# Mutations in an antibody Fv against a Desulfovibrionaceae antibiotic biosynthesis monooxygenase

Target monooxygenase: MIIVNATMQAATGKEKELEEILLELVKGTATEEGAVEYRLHKFADATGKYRFYEKFKDQKAFDFHCETDHFKTLFSKLGPLLAEEAVLDKLELIDSIPESK

Starting Fv: VH: QVQLVQSGAEVKKPGASVKVSCKGSGYRSNIYFMHWVRQAPGQRLEWIGEIFLLIDRQKYNQKFKGRVTLTVDISASTAYMELSSLRSEDTAVYYCARVTLGPQDENPGIWGQGTLVTVSS VL: DVVMTQSPLSLPVTPGEPASISCRSSQSLVDSDGDTYLNWYLQKPGQSPQLLIYGASNRASGVPDRFSGSGSGTDFTLKISRVEAEDVGVYYCMQSLELPHTFGQGTKVEIK

The two are predicted to dock like this:
Amino acid sequence: MIIVNATMQAATGKEKELEEILLELVKGTATEEGAVEYRLHKFADATGKYRFYEKFKDQKAFDFHCETDHFKTLFSKLGPLLAEEAVLDKLELIDSIPESK
Amino acid sequence: QVQLVQSGAEVKKPGASVKVSCKGSGYRSNIYFMHWVRQAPGQRLEWIGEIFLLIDRQKYNQKFKGRVTLTVDISASTAYMELSSLRSEDTAVYYCARVTLGPQDENPGIWGQGTLVTVSS
Amino acid sequence: DVVMTQSPLSLPVTPGEPASISCRSSQSLVDSDGDTYLNWYLQKPGQSPQLLIYGASNRASGVPDRFSGSGSGTDFTLKISRVEAEDVGVYYCMQSLELPHTFGQGTKVEIK
């Protein structure tokens, strides 16, 4: 299981355009068999700040995700929309509550 | 500020190997490609290959048929290109270039200064 | 390999006048999602190449608005609306749709 947070901050005035592209990335990632979770969040307390919470079955699935056309087009489209470099944090699950109540 | 500083010029004999380094500063993440490109005297630019640091994935121009190896030492912020079985045709200026997921004014198309490799007997 | 062909290969210009450089690819540079994989670079004398235009028409950050790119499919154009002395150098188009990535021959722009 590969678990990753990816964080992006839109440049001033580019928030809507960034969000639209990130939503397309969600659609593309939904087609990947190895994608377990891919949740796009907007920060409640920051304008234009977004975070993906991502889970992939294994390293092969993550490598595949990074080689897709929908991922590769990010490098040509997102630079002008970002205020700073995107940040990626690799995570390890320590514990969680059950998913159902 | 992102900068790429390459190792100095090298003179090699045919059949030898060369390892060119490309040291970066100002890096914040491993979400980037390091490309390698060369330019022989009076010739067009030629793409050698790329390494995507996030997944340690290399792709190479097949012209080099396994003579090239791209690596990165993340702790030293340094990328390497090693070219083996050198020929006189490999005489060129070798460039590294970093492509990241970030603002265009910080690092898109940021290139090293180039490294002249001369192959002569 | 995708062949990239530039025209002209040498372009003497007078400062203040427009300039236009053509680039043609041996196959379409548009992928299945409709994105175009054509970049323009400038290599000034004694310097490394620098990105001017990506995706056929998008200016890289810090590139003056006198530079513009256009075209689709296999035919592309870089325009400089008013050439300045600092614009001299060799201009390259490059495709990144197919491996290996390939460059045009270059167009040398110089002040006459």

The site spans the target's helical residues from Phe62 to Pro80, a loop from Leu82 to Ala86, and a strand at Val87 and Leu88. The VH loops cover hydrophobic residues including Phe62, Phe71, Phe75 and Leu88, while Asp63, Glu67, Lys77 and Glu85 form salt bridges with the starting Fv.

All structures and the effects of every mutation are inferred by computation, not measured. Numbering is sequential along each chain. Binder residues are marked VH or VL, and unmarked residues belong to the target. The parent sequence is the best design so far.

## VH I31F + T100N + L101V

With these mutations, the binder is expected to bind less tightly. In the parent, VH Leu101 lies against Leu74, Phe75, Leu78 and Ala86, VH Ile31 meets Ala86 and Leu88, and VH Thr100 meets Glu85. The mutant cannot be placed reliably, but resizing both hydrophobic side chains may spoil their fit.

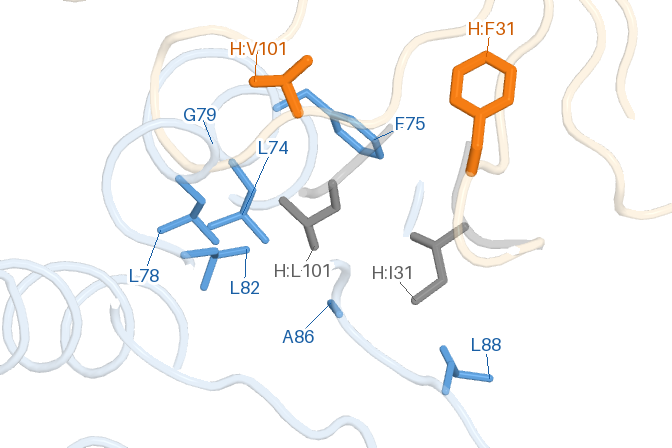
VH L101V + I31F overlaid on the parent pose near Phe75, Leu78, Ala86 and Leu88, with old side chains gray, new ones orange and target residues blue. Throughout, dashed lines are the polar contacts of just the one model drawn; only those that persist from model to model count as bonds in the text.

## VH R28T + F33Y + VL L99Y

If these mutations are introduced, binding is predicted to improve greatly. VH Tyr33 keeps the phenylalanine's contact with Phe75, VH Thr28 gives up the arginine's faint contact with Glu85, and VL position 99 has no steady partner before or after.

Elsewhere, VH Ile55 reaches Glu67, VH Gln104 gains a backbone hydrogen bond with Gly79, and VL Ser32 hydrogen bonds to Asp69. VH Phe52 leaves Cys66, and VH Lys59 loses both its Glu67 salt bridge and its unfavorable approach to Lys72. The benefit may come from this resettling, though no single mutation can be credited. This mutant becomes the parent sequence.

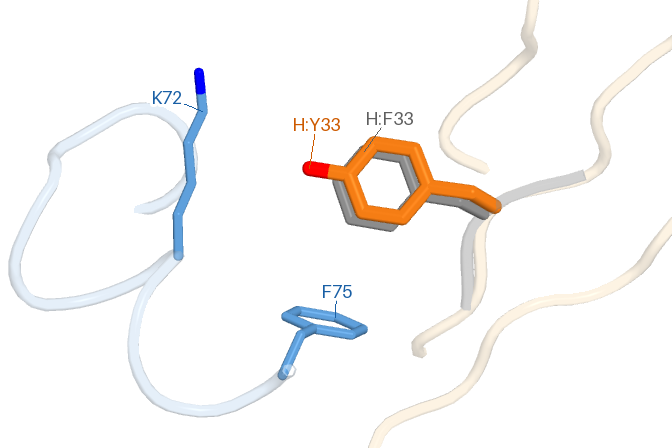
VH F33Y beside Lys72 and Phe75.

## VH V99H + Q104G + N107V

Compared with the parent sequence, the predicted outcome is a large loss. Beforehand, VH Val99 grazes Phe75, VH Gln104 bonds to Gly79 through its backbone, and VH Asn107 has no lasting contact. Glycine might loosen CDR-H3, but the mutant's position is too uncertain to tell.

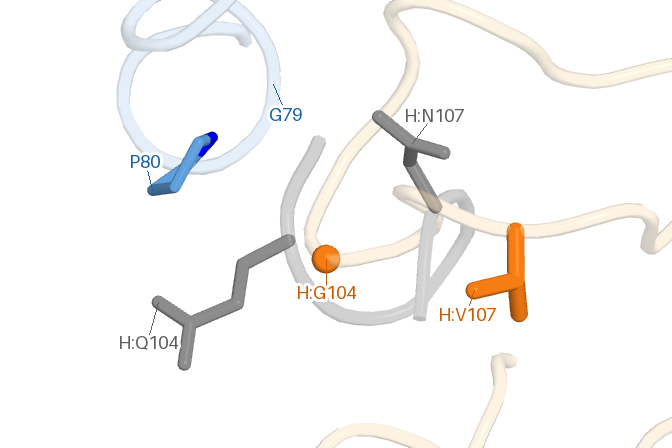
VH Q104G + N107V with Gly79 and Pro80.

## VH I31L + R57K + L101V

With this set, the binder is expected to bind much less tightly. VH Val101 keeps the backbone hydrogen bond with Ala86 and the contact with Phe75, but no longer reaches Leu74 or Leu78, suggesting that valine is too short. VH Leu31 trades Ala86 for Phe75, and VH Lys57 only brushes Glu67, where arginine forms a salt bridge.

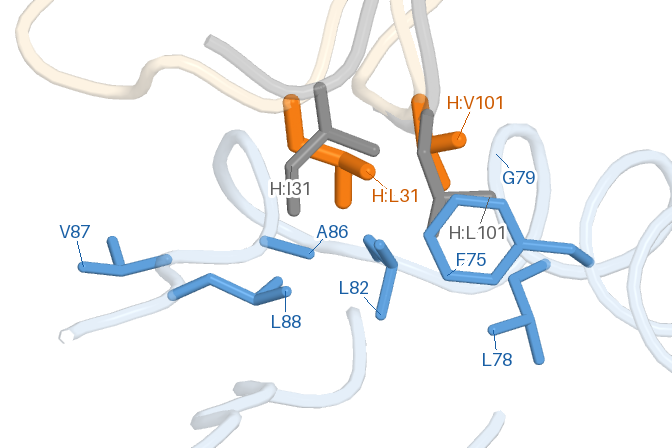
VH L101V + I31L among Phe75, Leu78, Ala86 and Leu88.

## VH L101F + Q104I + VL Y54F

If these changes are made, binding is predicted to weaken sharply. No dependable binding geometry emerges. A rigid phenyl ring may not fit where VH Leu101 nestles among Leu74, Phe75 and Leu78. VL Tyr54, which loses its hydroxyl, only skims Ser76 and Pro80 in the parent.

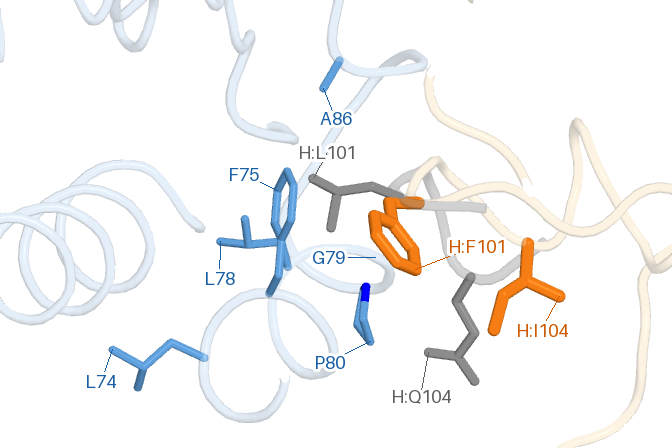
VH L101F + Q104I with Leu74, Phe75, Leu78 and Gly79.

## VH F52K + V99W + VL D31Y

The computed outcome against the parent sequence is a large loss. Lysine puts a charge where VH Phe52 meets the rings of Phe71 and Phe75, and tryptophan adds bulk near Phe75. Either could outweigh removing the like-charge pairing of VL Asp31 with Asp69, although the new contacts are unresolved.

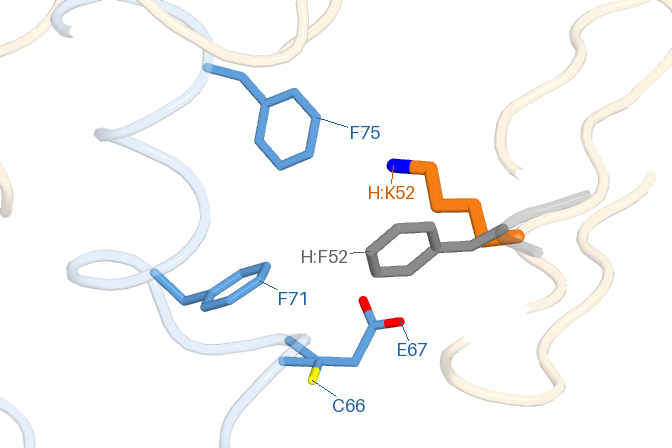
VH F52K overlaid on the parent pose near Cys66, Glu67, Phe71 and Phe75.

## VH R57K + V99H

With this pair, the binder is expected to bind less tightly. VH His99 rests against Phe75 more fully than valine does, but VH Lys57 loses the salt bridge to Glu67. VH Ile55 also leaves Glu67, and VH Ser29 and VH Pro103 slip off Glu85. These losses plausibly outweigh the added ring contact.

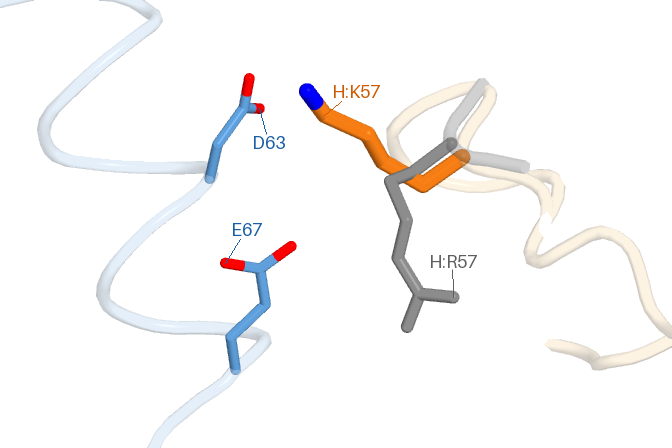
VH R57K with Asp63 and Glu67.

## VH T100M + VL S32R

If these mutations are introduced, modelled binding weakens greatly. Both replace small hydroxyl residues: VH Thr100 against Glu85, and VL Ser32 hydrogen bonded to Asp69. Arginine might seem suited to that aspartate, but the longer side chains may lack room. The mutant has no trustworthy placement to confirm this.

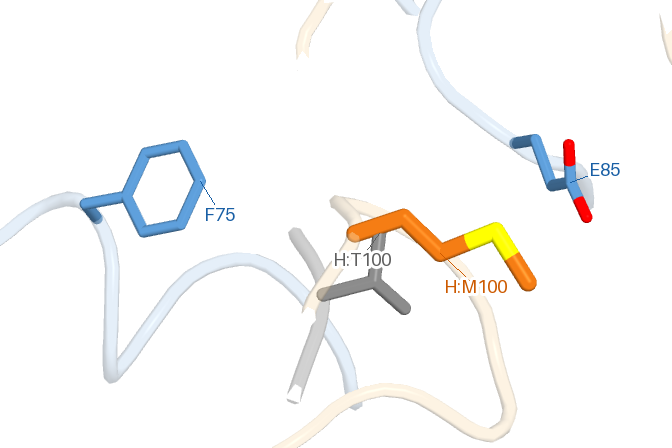
VH T100M with Phe75 and Glu85.

## VL S32Q + Y54D

Relative to the parent sequence, the predicted result is a heavy loss. Glutamine may be too long to reproduce the hydrogen bond from VL Ser32 to Asp69, while aspartate replaces a framework ring near Ser76 and Pro80 with a charge. How this mutant sits on the target is unclear.

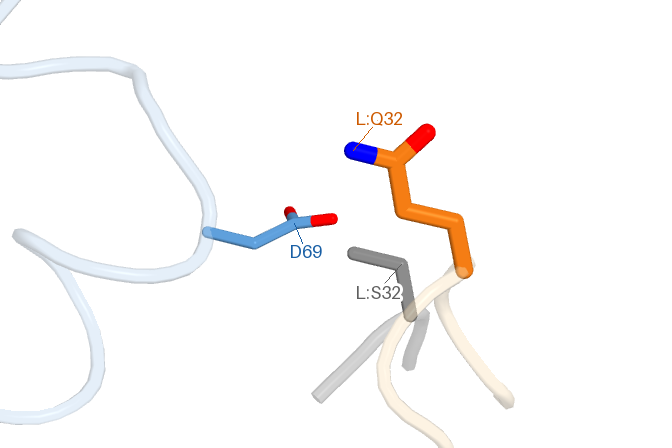
VL S32Q beside Asp69.

## VH Q104I + VL D35Y

With these two mutations, the binder is expected to bind about as tightly. VH Ile104 retains the backbone hydrogen bond with Gly79, which needs no glutamine side chain, and also leans on that residue. VL Tyr35 contacts Ser76 in place of the aspartate's hydrogen bond to Thr73 and salt bridge with Lys77. New packing may offset the lost polar contacts. The parent sequence is retained.

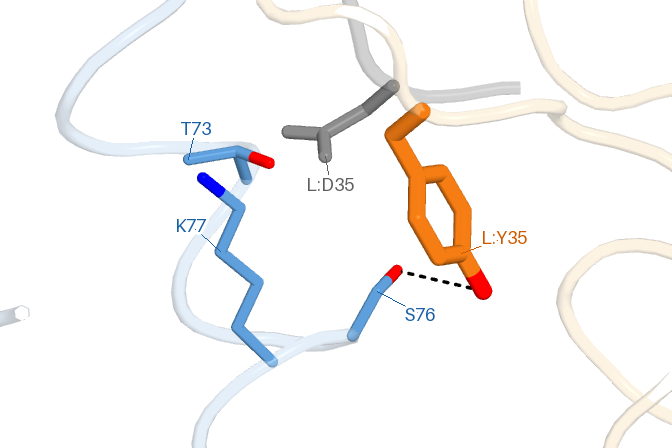
VL D35Y with Thr73, Ser76 and Lys77.

## VH L101P + VL Y37L

If this pair is introduced, binding is predicted to weaken severely. Proline lacks both the reach and the backbone NH of VH Leu101, so it may disrupt the hydrophobic contacts and the backbone pairing with Ala86. VL Tyr37 only grazes Lys72 and Thr73. Neither replacement can be positioned with confidence.

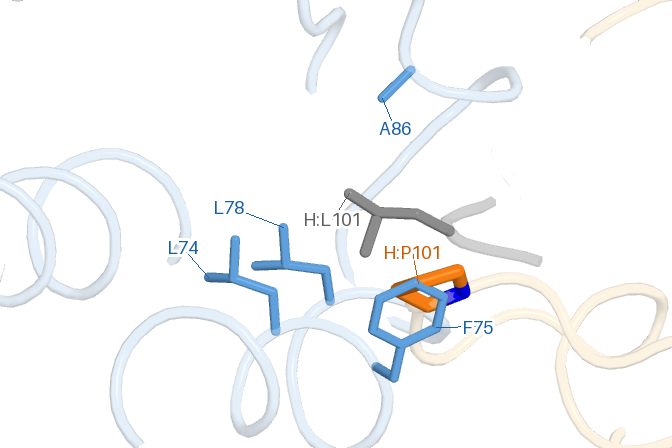
VH L101P overlaid on the parent pose near Leu74, Phe75, Leu78 and Ala86.

## VH Y33W + P103Y

The modelled outcome, set against the parent sequence, is a large loss. In the parent, VH Tyr33 touches Phe75 and VH Pro103 lies along Ala83, Glu84 and Glu85. Larger rings may crowd both places, and removing proline may relax CDR-H3, but no reliable complex supports either explanation.

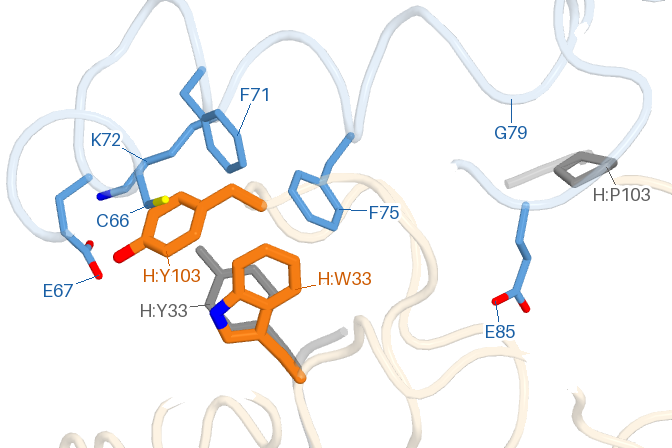
VH P103Y + Y33W overlaid on the parent pose near Phe71, Phe75, Gly79 and Glu85.

## VH P103E + VL D33Y + D35S

With these changes, the binder is expected to bind far less tightly. Glutamate replaces VH Pro103 beside Glu84 and Glu85, where repulsion is plausible. The mutant also gives up VL Asp33, which contacts Asp69 and bonds to the His70 backbone, and VL Asp35, the partner of Thr73 and Lys77. Its own contacts remain uncertain.

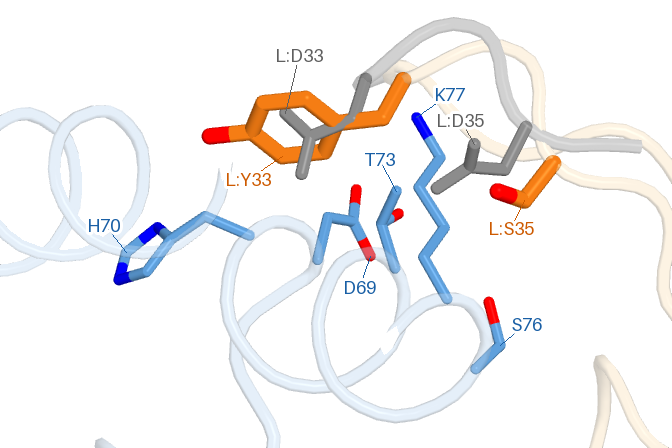
VL D33Y + D35S with Asp69, His70, Thr73 and Lys77.

## VH I55Y + R57K

If both mutations are made, predicted binding weakens greatly. VH Ile55 fits against Phe62, Asp63, Cys66 and Glu67, where tyrosine may be too bulky, and lysine may hold Glu67 less securely than VH Arg57 does. The mutant finds no convincing orientation.

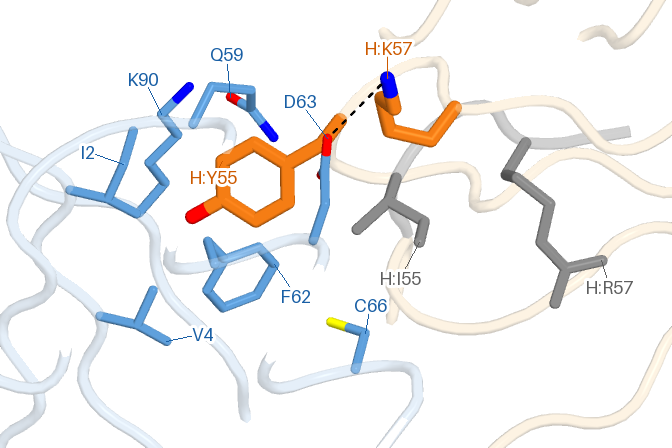
VH I55Y + R57K with Gln59, Phe62, Asp63 and Cys66.

## VH V99H + T100G

With the parent sequence as the comparison, the predicted outcome is a gain. Where valine only grazes Phe75, VH His99 lies against it and hydrogen bonds to its backbone. VH Gly100 drops the threonine's contact with Glu85, which also loses VH Pro103 and its salt bridge with VH Arg98, but gains hydrogen bonds from the backbones of VH Thr28 and VH Ser29. VH Ile31 now reaches Phe75, while VH Gln104 loses its bond with Gly79.

VH V99H also appears in two losing mutants, so its value seems to depend on context. Glycine may give histidine room to settle and free Glu85 to meet CDR-H1. Both mutations are carried into the new parent sequence.

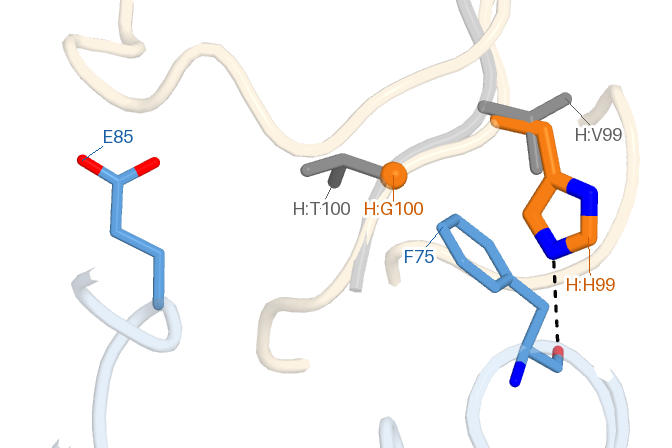
VH T100G + V99H with Phe75 and Glu85.

## VH R57K + H99G + VL Y37L

With this combination, the binder is expected to bind much less tightly. VH Gly99 loses the histidine's hydrogen bond and most of its contact with Phe75, and VH Ile31 leaves Phe75 and Ala86. VL Leu37 lacks the tyrosine's light contacts with Lys72, Thr73 and Ser76. VH Lys57 keeps the Glu67 salt bridge here, so the thinner packing around Phe75 is a likelier cause.

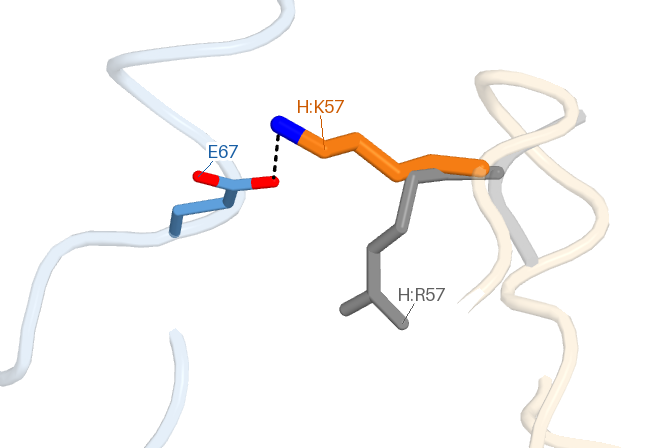
VH R57K beside Glu67.

## VH D105G + VL S96Y

If these mutations are introduced, binding is predicted to weaken. Neither position contacts the target steadily before or after, so the effect appears indirect. Glu85 returns to VH Arg98 and loses its bonds to the backbones of VH Thr28 and VH Ser29, while VL Asp33 slips off His70.

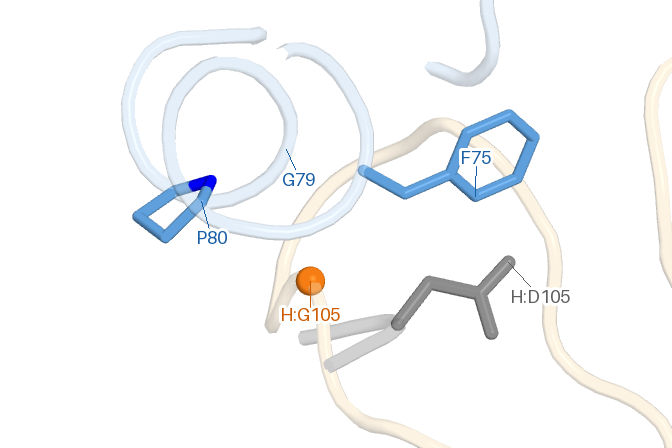
VH D105G with Phe75, Gly79 and Pro80.

## The final design and what the target favors

The best design carries VH R28T + F33Y + V99H + T100G + VL L99Y and is predicted to bind far more tightly than the starting Fv, with a confidently modelled interface.

Final Fv: VH: QVQLVQSGAEVKKPGASVKVSCKGSGYTSNIYYMHWVRQAPGQRLEWIGEIFLLIDRQKYNQKFKGRVTLTVDISASTAYMELSSLRSEDTAVYYCARHGLGPQDENPGIWGQGTLVTVSS VL: DVVMTQSPLSLPVTPGEPASISCRSSQSLVDSDGDTYLNWYLQKPGQSPQLLIYGASNRASGVPDRFSGSGSGTDFTLKISRVEAEDVGVYYCMQSLEYPHTFGQGTKVEIK

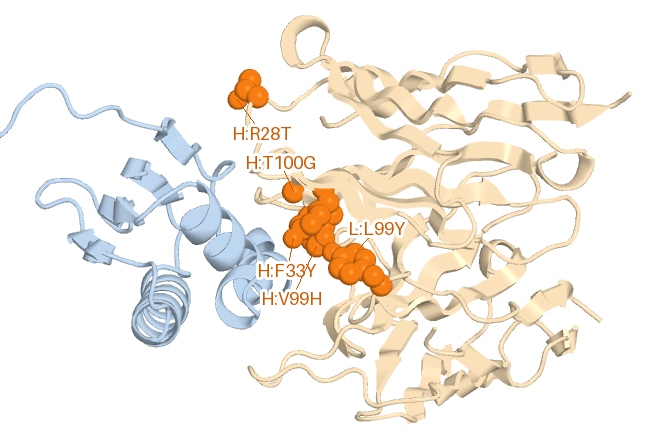
The final complex, with the target pale blue, the binder pale orange and side chains that differ from the start as orange spheres.

The predictions favor close hydrophobic packing around Phe75, supplied by aliphatic VH Ile31 and VH Leu101 and the rings of VH Tyr33, VH Phe52 and VH His99. That histidine is favored alongside VH Gly100. VH Leu101 also reaches Leu74 and Leu78 and pairs with the Ala86 backbone, while VH Leu54 and VH Ile55 cover Phe62 and Cys66.

Around this core, they favor VH Arg57 at Glu67, compact VH Pro103 along Ala83 and Glu84, and small hydrogen-bonding residues: VH Thr28 and VH Ser29 at Glu85, and VL Ser32 at Asp69. VH Q104I + VL D35Y is tolerated as a pair.

The predictions disfavor mutants with valine, phenylalanine or proline at VH 101, lysine at VH 57, a charge at VH 52 or VH 103, or more bulk at VH 55, VH 100, VH 103 or VL 32. Each was tried only alongside other mutations, so its individual cost remains an inference.